The target is L-dopachrome isomerase from Arthropoda.

Target sequence: MPVLTVNTNVPADRIPADFLETSSKIVADTLGKPISYVMVHIAAGQQMSFAGDRATPCANCTLSSIGCISASQNKKTSKAISDLLDSKLAIPSDRMYINFVDLQPCNVGFNGSTF

Starting binder sequence: GYSRDVERILRILERRFPDLINRRFITAEELREFRREARRVIEEYARRYGVRFDNIDELVNLLEFLFFRV

Structure prediction before any mutation:
């Protein structure tokens, strides 16, 4: 059930048409999870600043998952997501934060219940 | 760890859906069939071994989670 959320000041018309598909594949591959339970959400054109700069591209991201969140895995996932956002959205890797959230199954609602 | 009943039901489902094990992509139709069959197996198991499950919907979700590594 990995969920990647991206909030960025990059304008909506600069988001590639295949961004949701491409990012879903990267998340699934990086975590070693099936793509069928991956969600990606991007909120473009947001009012944001990083270091007092509101014009240069930046991003505030969260990756939540049931498992696959650890010190070692997070380094790999951070690299993969940072490379994705830099190559696809021109967001410098030092102008983004990624918050990793390890969820317990009982804290994830699905299909009218929890896992 | 999970109860032995959950482990046994999971193994039954693995035998019934060998083509879904370790799939990268699972279709919506495949998931609907998996969920339907999981419910049948839970109910059959409960009758056969005299076991009660408190919440079958929750158990179907747990079996989906374990089977597909959600």
């Amino acid at each position: 059930m990995p969920v990647l959320t991206v909030n960025t000041n990059v304008p909506a018309d600069r988001i590639p048409a295949d961004f949701l598909e491409t990012s879903s594949k990267i998340v699934a591959d990086t975590l070693g999870k099936p793509i069928s339970y991956v969600m990606v959400h991007i909120a473009a054109g947001q009012q944001m600043s990083f270091a007092g700069d509101r014009a240069t591209p930046c991003a505030n991201c969260t990756l939540s998952s049931i498992g696959c969140i650890s010190a070692s895995q997070n380094k790999k996932t951070s690299k993969a997501i940072s490379d994705l956002l830099d190559s696809k959205l021109a967001i410098p890797s030092d102008r983004m934060y990624i918050n990793f959230v390890d969820l317990q199954p009982c804290n994830v609602g699905f299909n009218g219940s929890t896992f | 760890g999970y109860s032995r009943d959950v482990e046994r039901i999971l193994r039954i489902l693995e035998r019934r859906f060998p083509d879904l094990i370790n799939r990268r992509f699972i279709t919506a139709e495949e998931l609907r069939e998996f969920r339907r069959e999981a419910r049948r197996v839970i109910e059959e198991y409960a009758r056969r071994y005299g076991v009660r499950f408190d919440n079958i919907d929750e158990l179907v979700n747990l079996l989906e989670f374990l089977f597909f590594r959600v």

All structures and effects on binding described here are computed predictions, not measurements.

## Round 1: F25→L + E58→D

The binder's loop residue F25 rests on target I35, while E58, in helix 3, grazes target S113 and T114. Computed against the starting design, the first baseline, the pair is essentially flat for binding and is not adopted. L25 still meets I35, and D58 hydrogen-bonds to S113. An aliphatic side chain may therefore suffice at position 25.

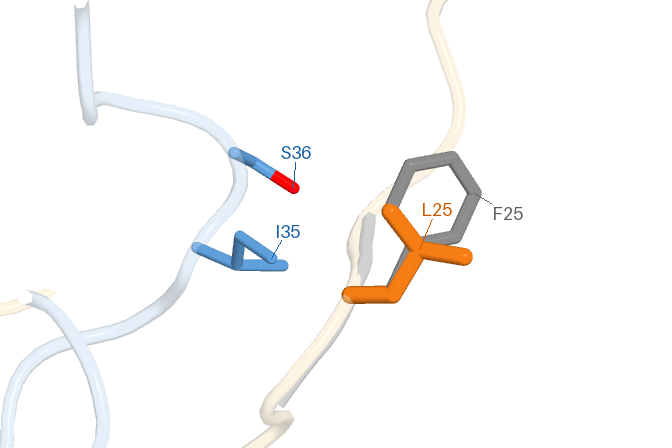
F25→L near target I35 and S36, with the old side chain gray, the new one orange and target residues blue. In every panel, a dashed line is a polar contact in that particular model; the text goes by what most predictions agree on, which may be fewer bonds.

## Round 2: N61→D

From helix 3, binder N61 hydrogen-bonds to the backbone of target F110 and T114. With aspartate here, predicted affinity falls sharply, and no reliable complex emerges. Aspartate has asparagine's shape but cannot donate a hydrogen bond, so it plausibly leaves a negative charge facing backbone carbonyls.

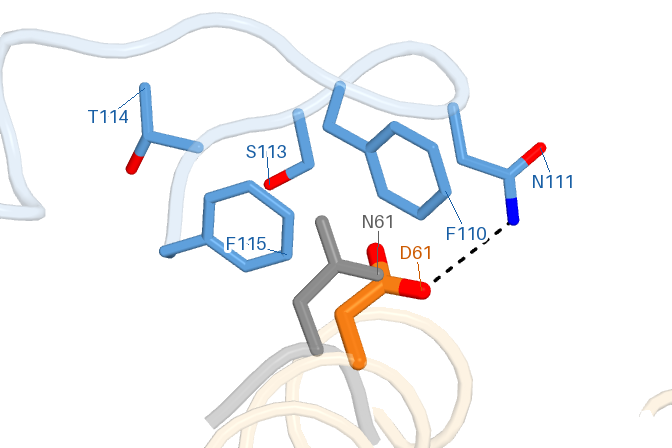
N61→D beside target F110, T114 and F115.

## Round 3: R24→Y + N55→D

The binder's loop residue R24 forms a salt bridge with target D29 and a backbone hydrogen bond with target I35; N55, in another loop, has no stable partner. The variant is predicted to bind better and becomes the baseline. Y24 keeps the backbone bond, hydrogen-bonds to D29 and lies against target A28, D29 and I35, while binder I26 settles onto target S36. Since D55 remains unengaged, the ring's packing is the likelier cause, though it is not tested alone.

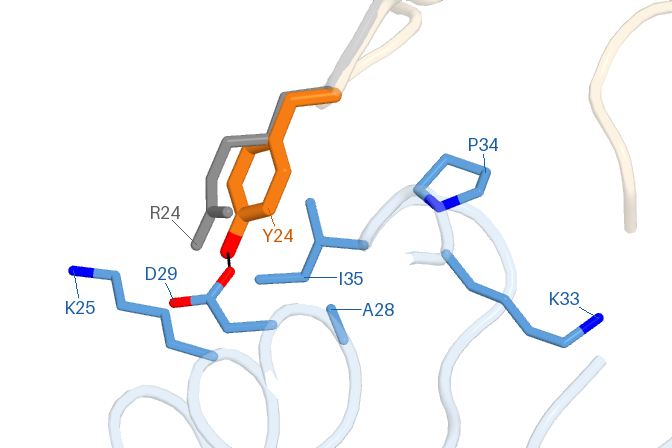
R24→Y among target A28, D29 and I35.

## Round 4: Y24→F + F25→Y + E64→T

Binder Y24 hydrogen-bonds to target D29, F25 touches target I35, and E64, in helix 3, both packs against and hydrogen-bonds to target Y37. The substitutions greatly reduce predicted affinity. The binder cannot be placed with confidence, so the cause is uncertain, but phenylalanine lacks a hydroxyl for D29 and threonine may be too short to reach Y37.

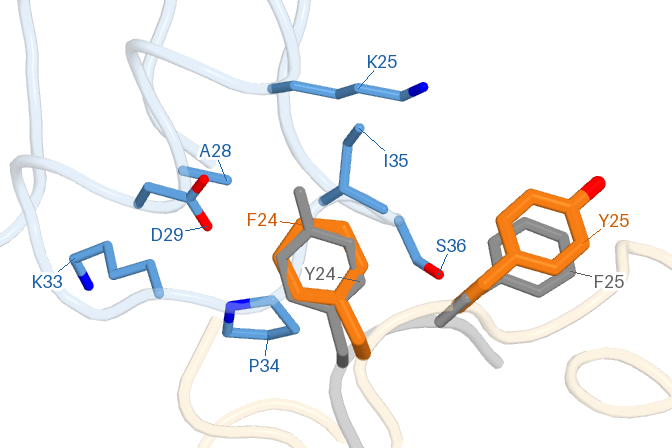
Y24→F and F25→Y near target A28, D29, I35 and S36.

## Round 5: F25→Y + D57→E + F68→E

Besides binder F25 on target I35, this round alters two helix 3 residues: D57, which skims target S113, and F68, which leans on target Y37. Relative to the baseline, the computed effect on binding is strongly negative, with no dependable bound structure. Replacing a ring with a charge beside Y37 is a plausible cause, although Y25 has now appeared in two large losses.

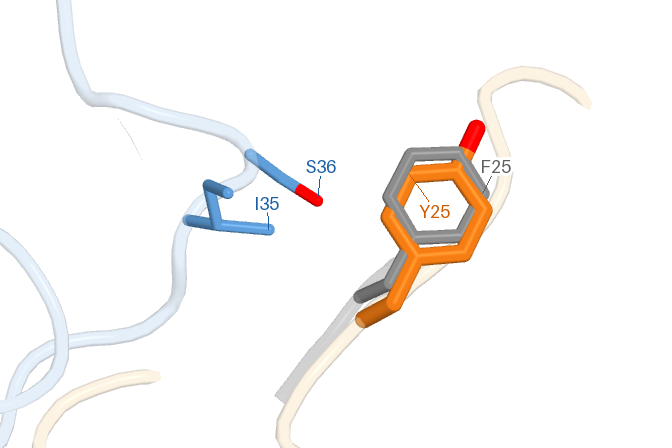
F25→Y beside target I35 and S36.

## Round 6: Y24→R + V70→I

Binder Y24 covers target A28, D29 and I35. The C-terminal V70 nestles among target M1, Y37 and F115, with backbone hydrogen bonds to M1 and K33. With both replaced, affinity is expected to decrease. R24 regains its salt bridge but gives up the ring's packing, whereas I70 retains valine's contacts and binder L31 reaches Y37. This suggests that position 24 bears the cost, without clearing isoleucine.

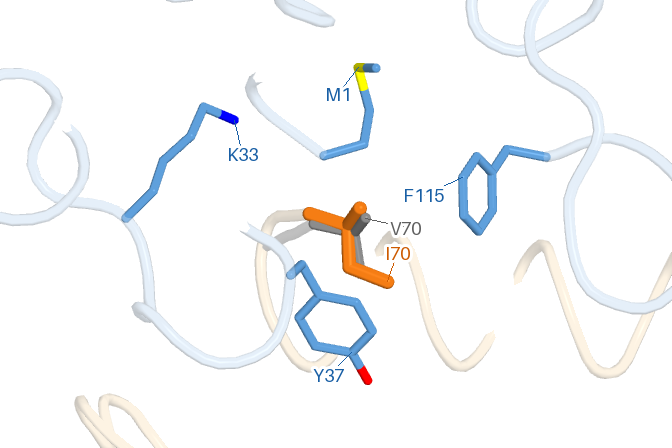
V70→I among target M1, K33, Y37 and F115.

## Round 7: V70→L

Only binder V70 changes, at its site between target M1, Y37 and F115. The variant is predicted to bind far worse and is dropped. L70 keeps its backbone bonds but no longer packs against M1; binder F65 loses target P105, while binder L31 gains Y37. Leucine's longer reach may disturb a close fit, though these shifts hardly explain so large a loss.

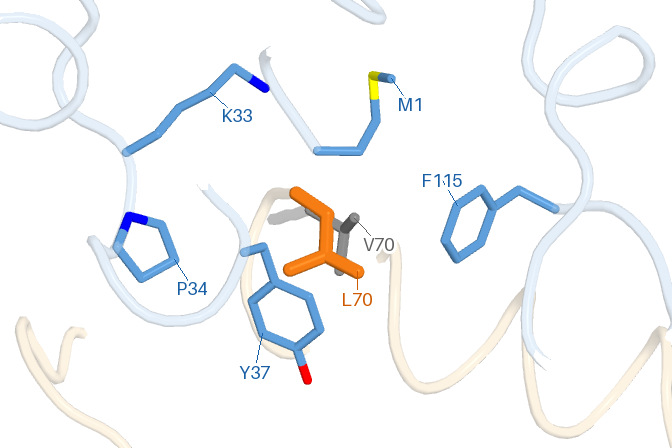
V70→L near target M1, Y37 and F115.

## Round 8: E64→Q

Binder E64 lies against target Y37 and hydrogen-bonds to it. The substitution severely reduces modelled affinity and leaves no credible binding geometry. Because glutamine is nearly the same size, the carboxylate itself appears important, perhaps as a strong acceptor for the tyrosine hydroxyl. Its removal could also account for round 4.

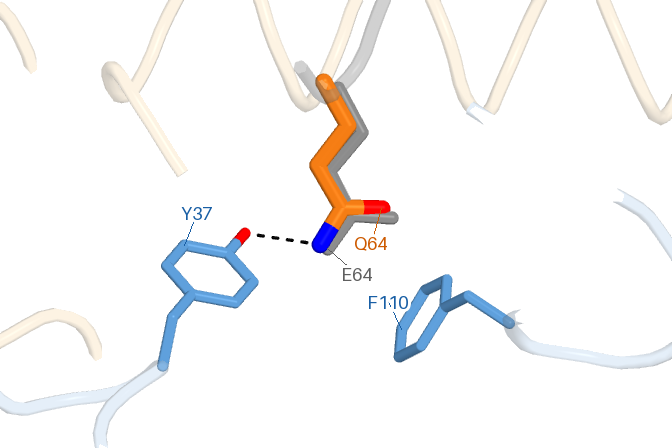
E64→Q beside target Y37 and F110.

## Round 9: F25→D + E64→Q + V70→I

Binder F25 contacts target I35, E64 engages target Y37, and V70 sits by target M1, Y37 and F115. Computed against the baseline, the combination is heavily negative for binding, and its contacts cannot be assigned. E64→Q was sufficient for such a loss, so little can be inferred about its companions.

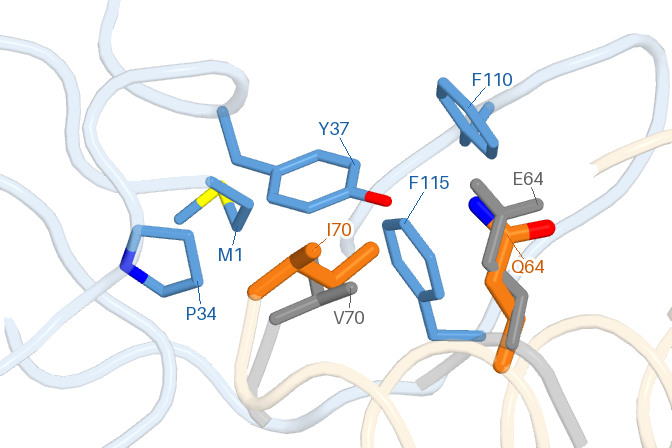
V70→I and E64→Q near target M1, Y37, F110 and F115.

## Round 10: I26→L + F65→A + V70→A

The binder's loop residue I26 touches target S36 and bonds to it through the backbone. F65, in helix 3, covers target I66, P105 and F115, and V70 meets target M1, Y37 and F115. Under these substitutions, predicted affinity declines. L26 keeps only its hydrogen bond, A65 reaches only F115, and A70 stops packing against M1, although binder R69 gains a backbone bond to target K33. The alanines probably leave hydrophobic surface underfilled.

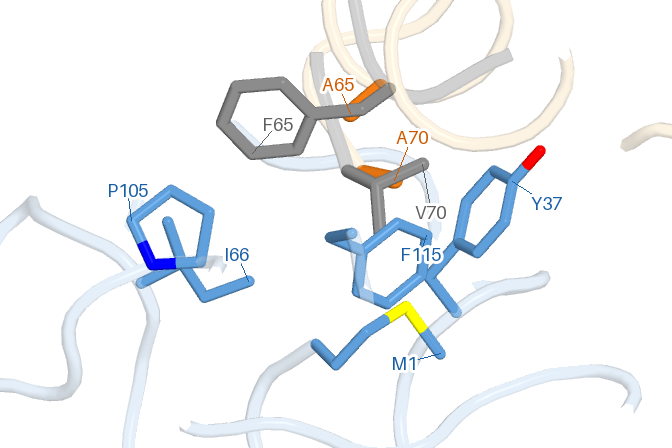
V70→A and F65→A among target M1, Y37, I66, P105 and F115.

## Round 11: F25→Q + F68→Y

The binder's F25 and F68 rest on target I35 and Y37, respectively. This variant is set aside, as its predicted binding is weaker. Both contacts persist, so they do not explain the result; more polar side chains may simply be costlier to bury here.

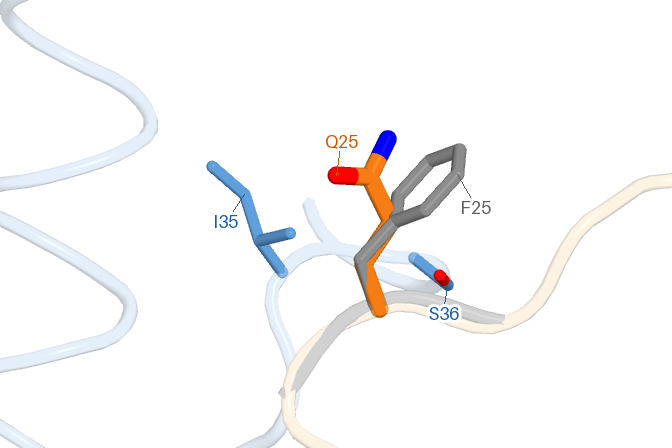
F25→Q beside target I35 and S36.

## Round 12: I26→L + F65→L + R69→Q

Binder I26 adjoins target S36, F65 spans target I66, P105 and F115, and R69, in the terminal loop, only brushes target G32, K33 and P34. The substitutions enhance predicted affinity, and all three enter the baseline. L26 keeps just its backbone bond, L65 preserves all of phenylalanine's partners, and Q69 makes a backbone hydrogen bond to K33. Binder L31 and R35 also pack against target Y37 and F110, respectively. Leucine apparently fills the site at position 65 as alanine does not, but no single substitution can be credited.

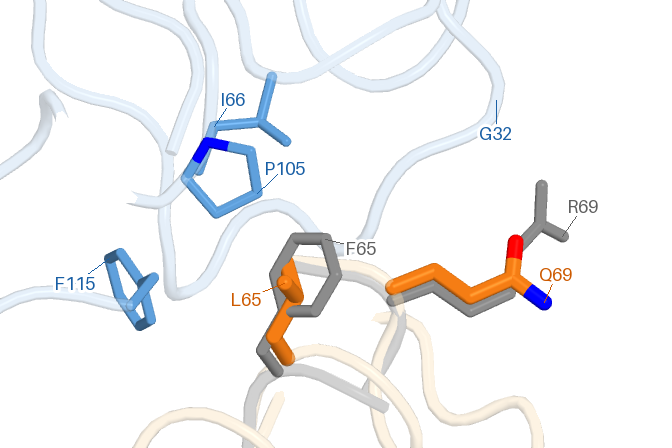
F65→L and R69→Q near target G32, I66, P105 and F115.

## Round 13: L26→I + D57→W + E58→A

Binder L26 has a backbone bond to target S36, while D57 and E58 sit at the fringe near target S113. Compared with the baseline, the computed effect on binding is negative. I26 recovers its packing against S36 and W57 hydrogen-bonds to the backbone of target N111, but A58 stays marginal and binder R35 leaves target F110. These mixed changes offer no clear explanation.

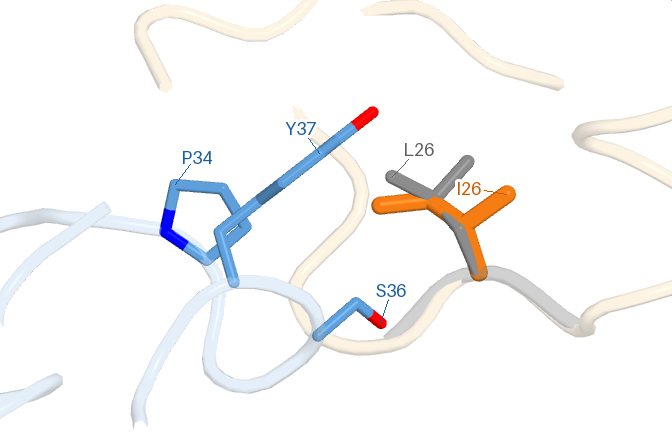
L26→I near target P34, S36 and Y37.

## Round 14: E64→H + Q69→K

Binder E64 hydrogen-bonds to target Y37, and Q69 has its backbone bond to target K33. If both change, affinity is expected to drop steeply. No trustworthy complex is obtained. Loss of the carboxylate again seems the likeliest cause, though a lysine near K33 could add repulsion.

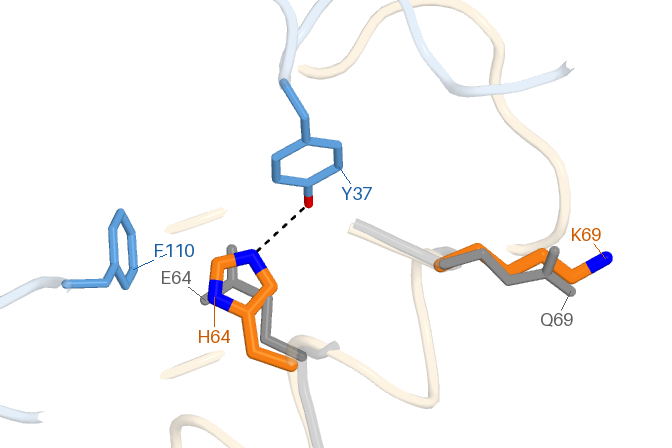
E64→H and Q69→K with target Y37 and F110.

## Round 15: Y24→M + N61→I + V70→E

Binder Y24 engages target A28, D29 and I35; N61 bonds to the target backbone and lies against T114 and F115; V70 meets target M1, Y37 and F115. The variant is discarded, with much weaker predicted binding and no convincing placement. Isoleucine cannot supply asparagine's side-chain hydrogen bonds, and glutamate brings charge to a largely nonpolar site, so several causes are possible.

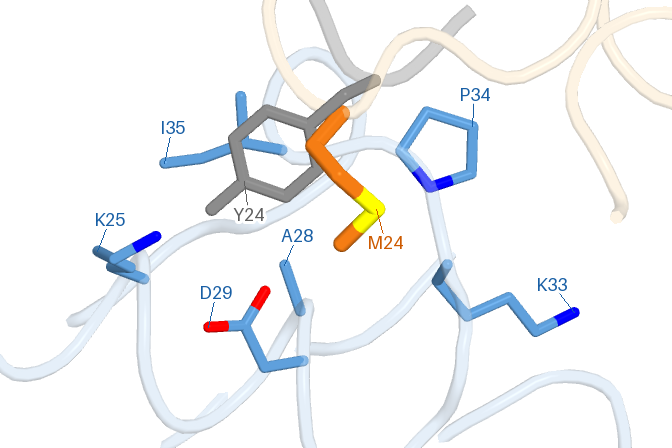
Y24→M among target A28, D29 and I35.

## Round 16: Y24→V + E58→Y

Binder Y24 rests on target A28 and I35 and hydrogen-bonds to D29, whereas E58 scarcely reaches target S113 and T114. The substitutions reduce modelled affinity. V24 retains only the backbone bond to I35, and Y58 packs against target F115. Any benefit from the new ring is probably outweighed by losing the one at position 24.

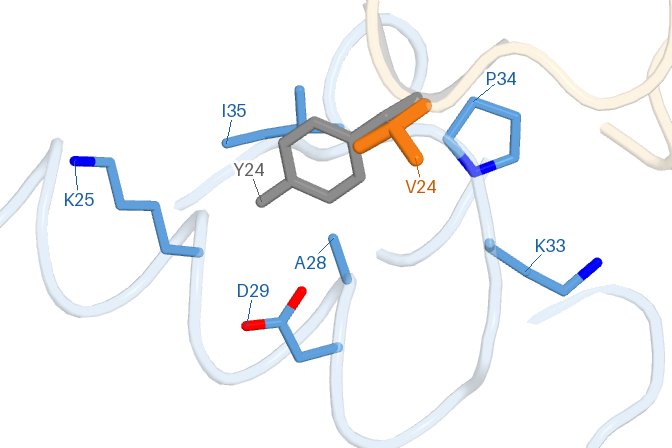
Y24→V near target A28, D29 and I35.

## Round 17: F25→Q + D57→E

Binder F25 lies on target I35, and D57 lightly touches target S113. Computed against the baseline, the pair is negative for binding. Both positions keep those contacts, while binder R35 loses target F110. Together with round 11, this suggests that I35 prefers a hydrophobic neighbor, although F25→Q is never tested alone.

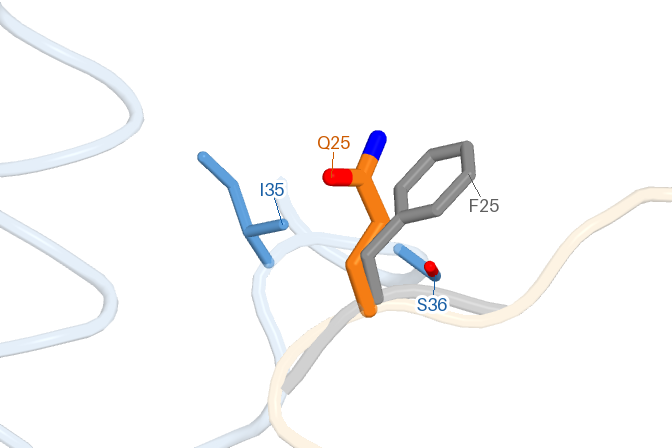
F25→Q with target I35 and S36.

## Round 18: E58→Q

Binder E58 makes only glancing contact with target S113 and T114. With glutamine in its place, affinity is predicted to increase, and the variant becomes the baseline. Q58 packs against target F115 and hydrogen-bonds to its backbone. F115 ends the target chain, and a neutral amide able to donate a hydrogen bond plausibly suits its backbone oxygens better than an acid does.

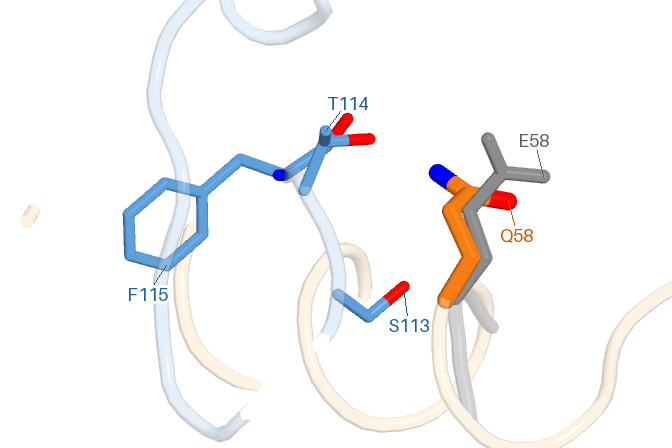
E58→Q beside target S113, T114 and F115.

## Round 19: Q69→T + V70→Q

Binder Q69 and V70 both make backbone bonds to target K33, and V70 also engages target M1, Y37 and F115. The variant is predicted to bind less well and is not retained. T69 keeps its bond and now packs against M1, K33 and Y37, while Q70 merely grazes target K33 and I66. The tail appears to shift, with threonine only partly taking over valine's role.

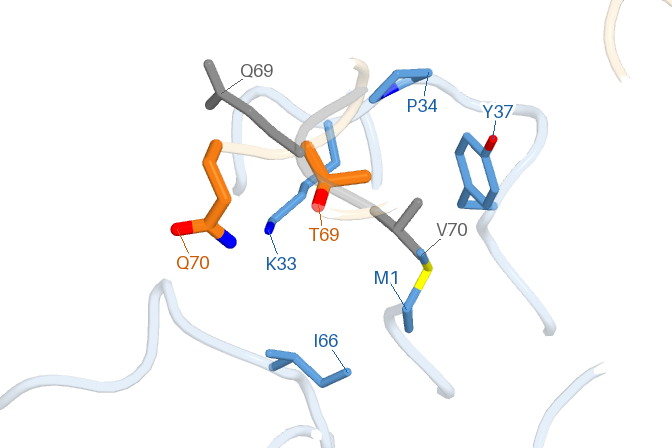
V70→Q and Q69→T near target M1, K33, Y37 and I66, with the old binder overlaid on the new pose.

## What the target favors

The best design carries R24→Y + I26→L + N55→D + E58→Q + F65→L + R69→Q, from rounds 3, 12 and 18. It has a confidently modelled interface and is predicted to bind far better than the start.

Final binder sequence: GYSRDVERILRILERRFPDLINRYFLTAEELREFRREARRVIEEYARRYGVRFDDIDQLVNLLELLFFQV

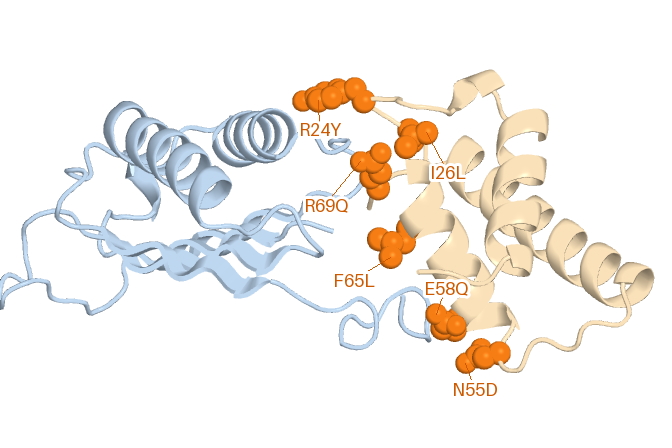
The final complex, with the target pale blue, the binder pale orange and side chains that differ from the start as orange spheres.

The predictions favor precise polar chemistry along binder helix 3: glutamate at 64 for target Y37, and neutral amides at 61 and 58 for the target backbone at F110, T114 and F115. Exchanging acid and amide matters at each of these positions, and the preferred direction depends on the partner.

They also favor well-fitted hydrophobic groups. Leucine or phenylalanine at binder position 65 covers target I66, P105 and F115, binder L31 and F68 meet target Y37, and a compact valine at 70 fits against target M1, Y37 and F115. In the binder's loop, tyrosine at 24 combines packing with a hydrogen bond to target D29, and a nonpolar residue at 25 suits target I35. Backbone hydrogen bonds at binder positions 24, 26, 69 and 70 complete the interface.

The clearest substitutions to avoid are N61→D, E64→Q and V70→L, each seemingly conservative and each predicted to be very costly alone. On the weaker evidence of combined substitutions, the predictions also disfavor replacing the tyrosine at 24, shrinking 65 to alanine, and placing polar side chains at 25, 68 or 70.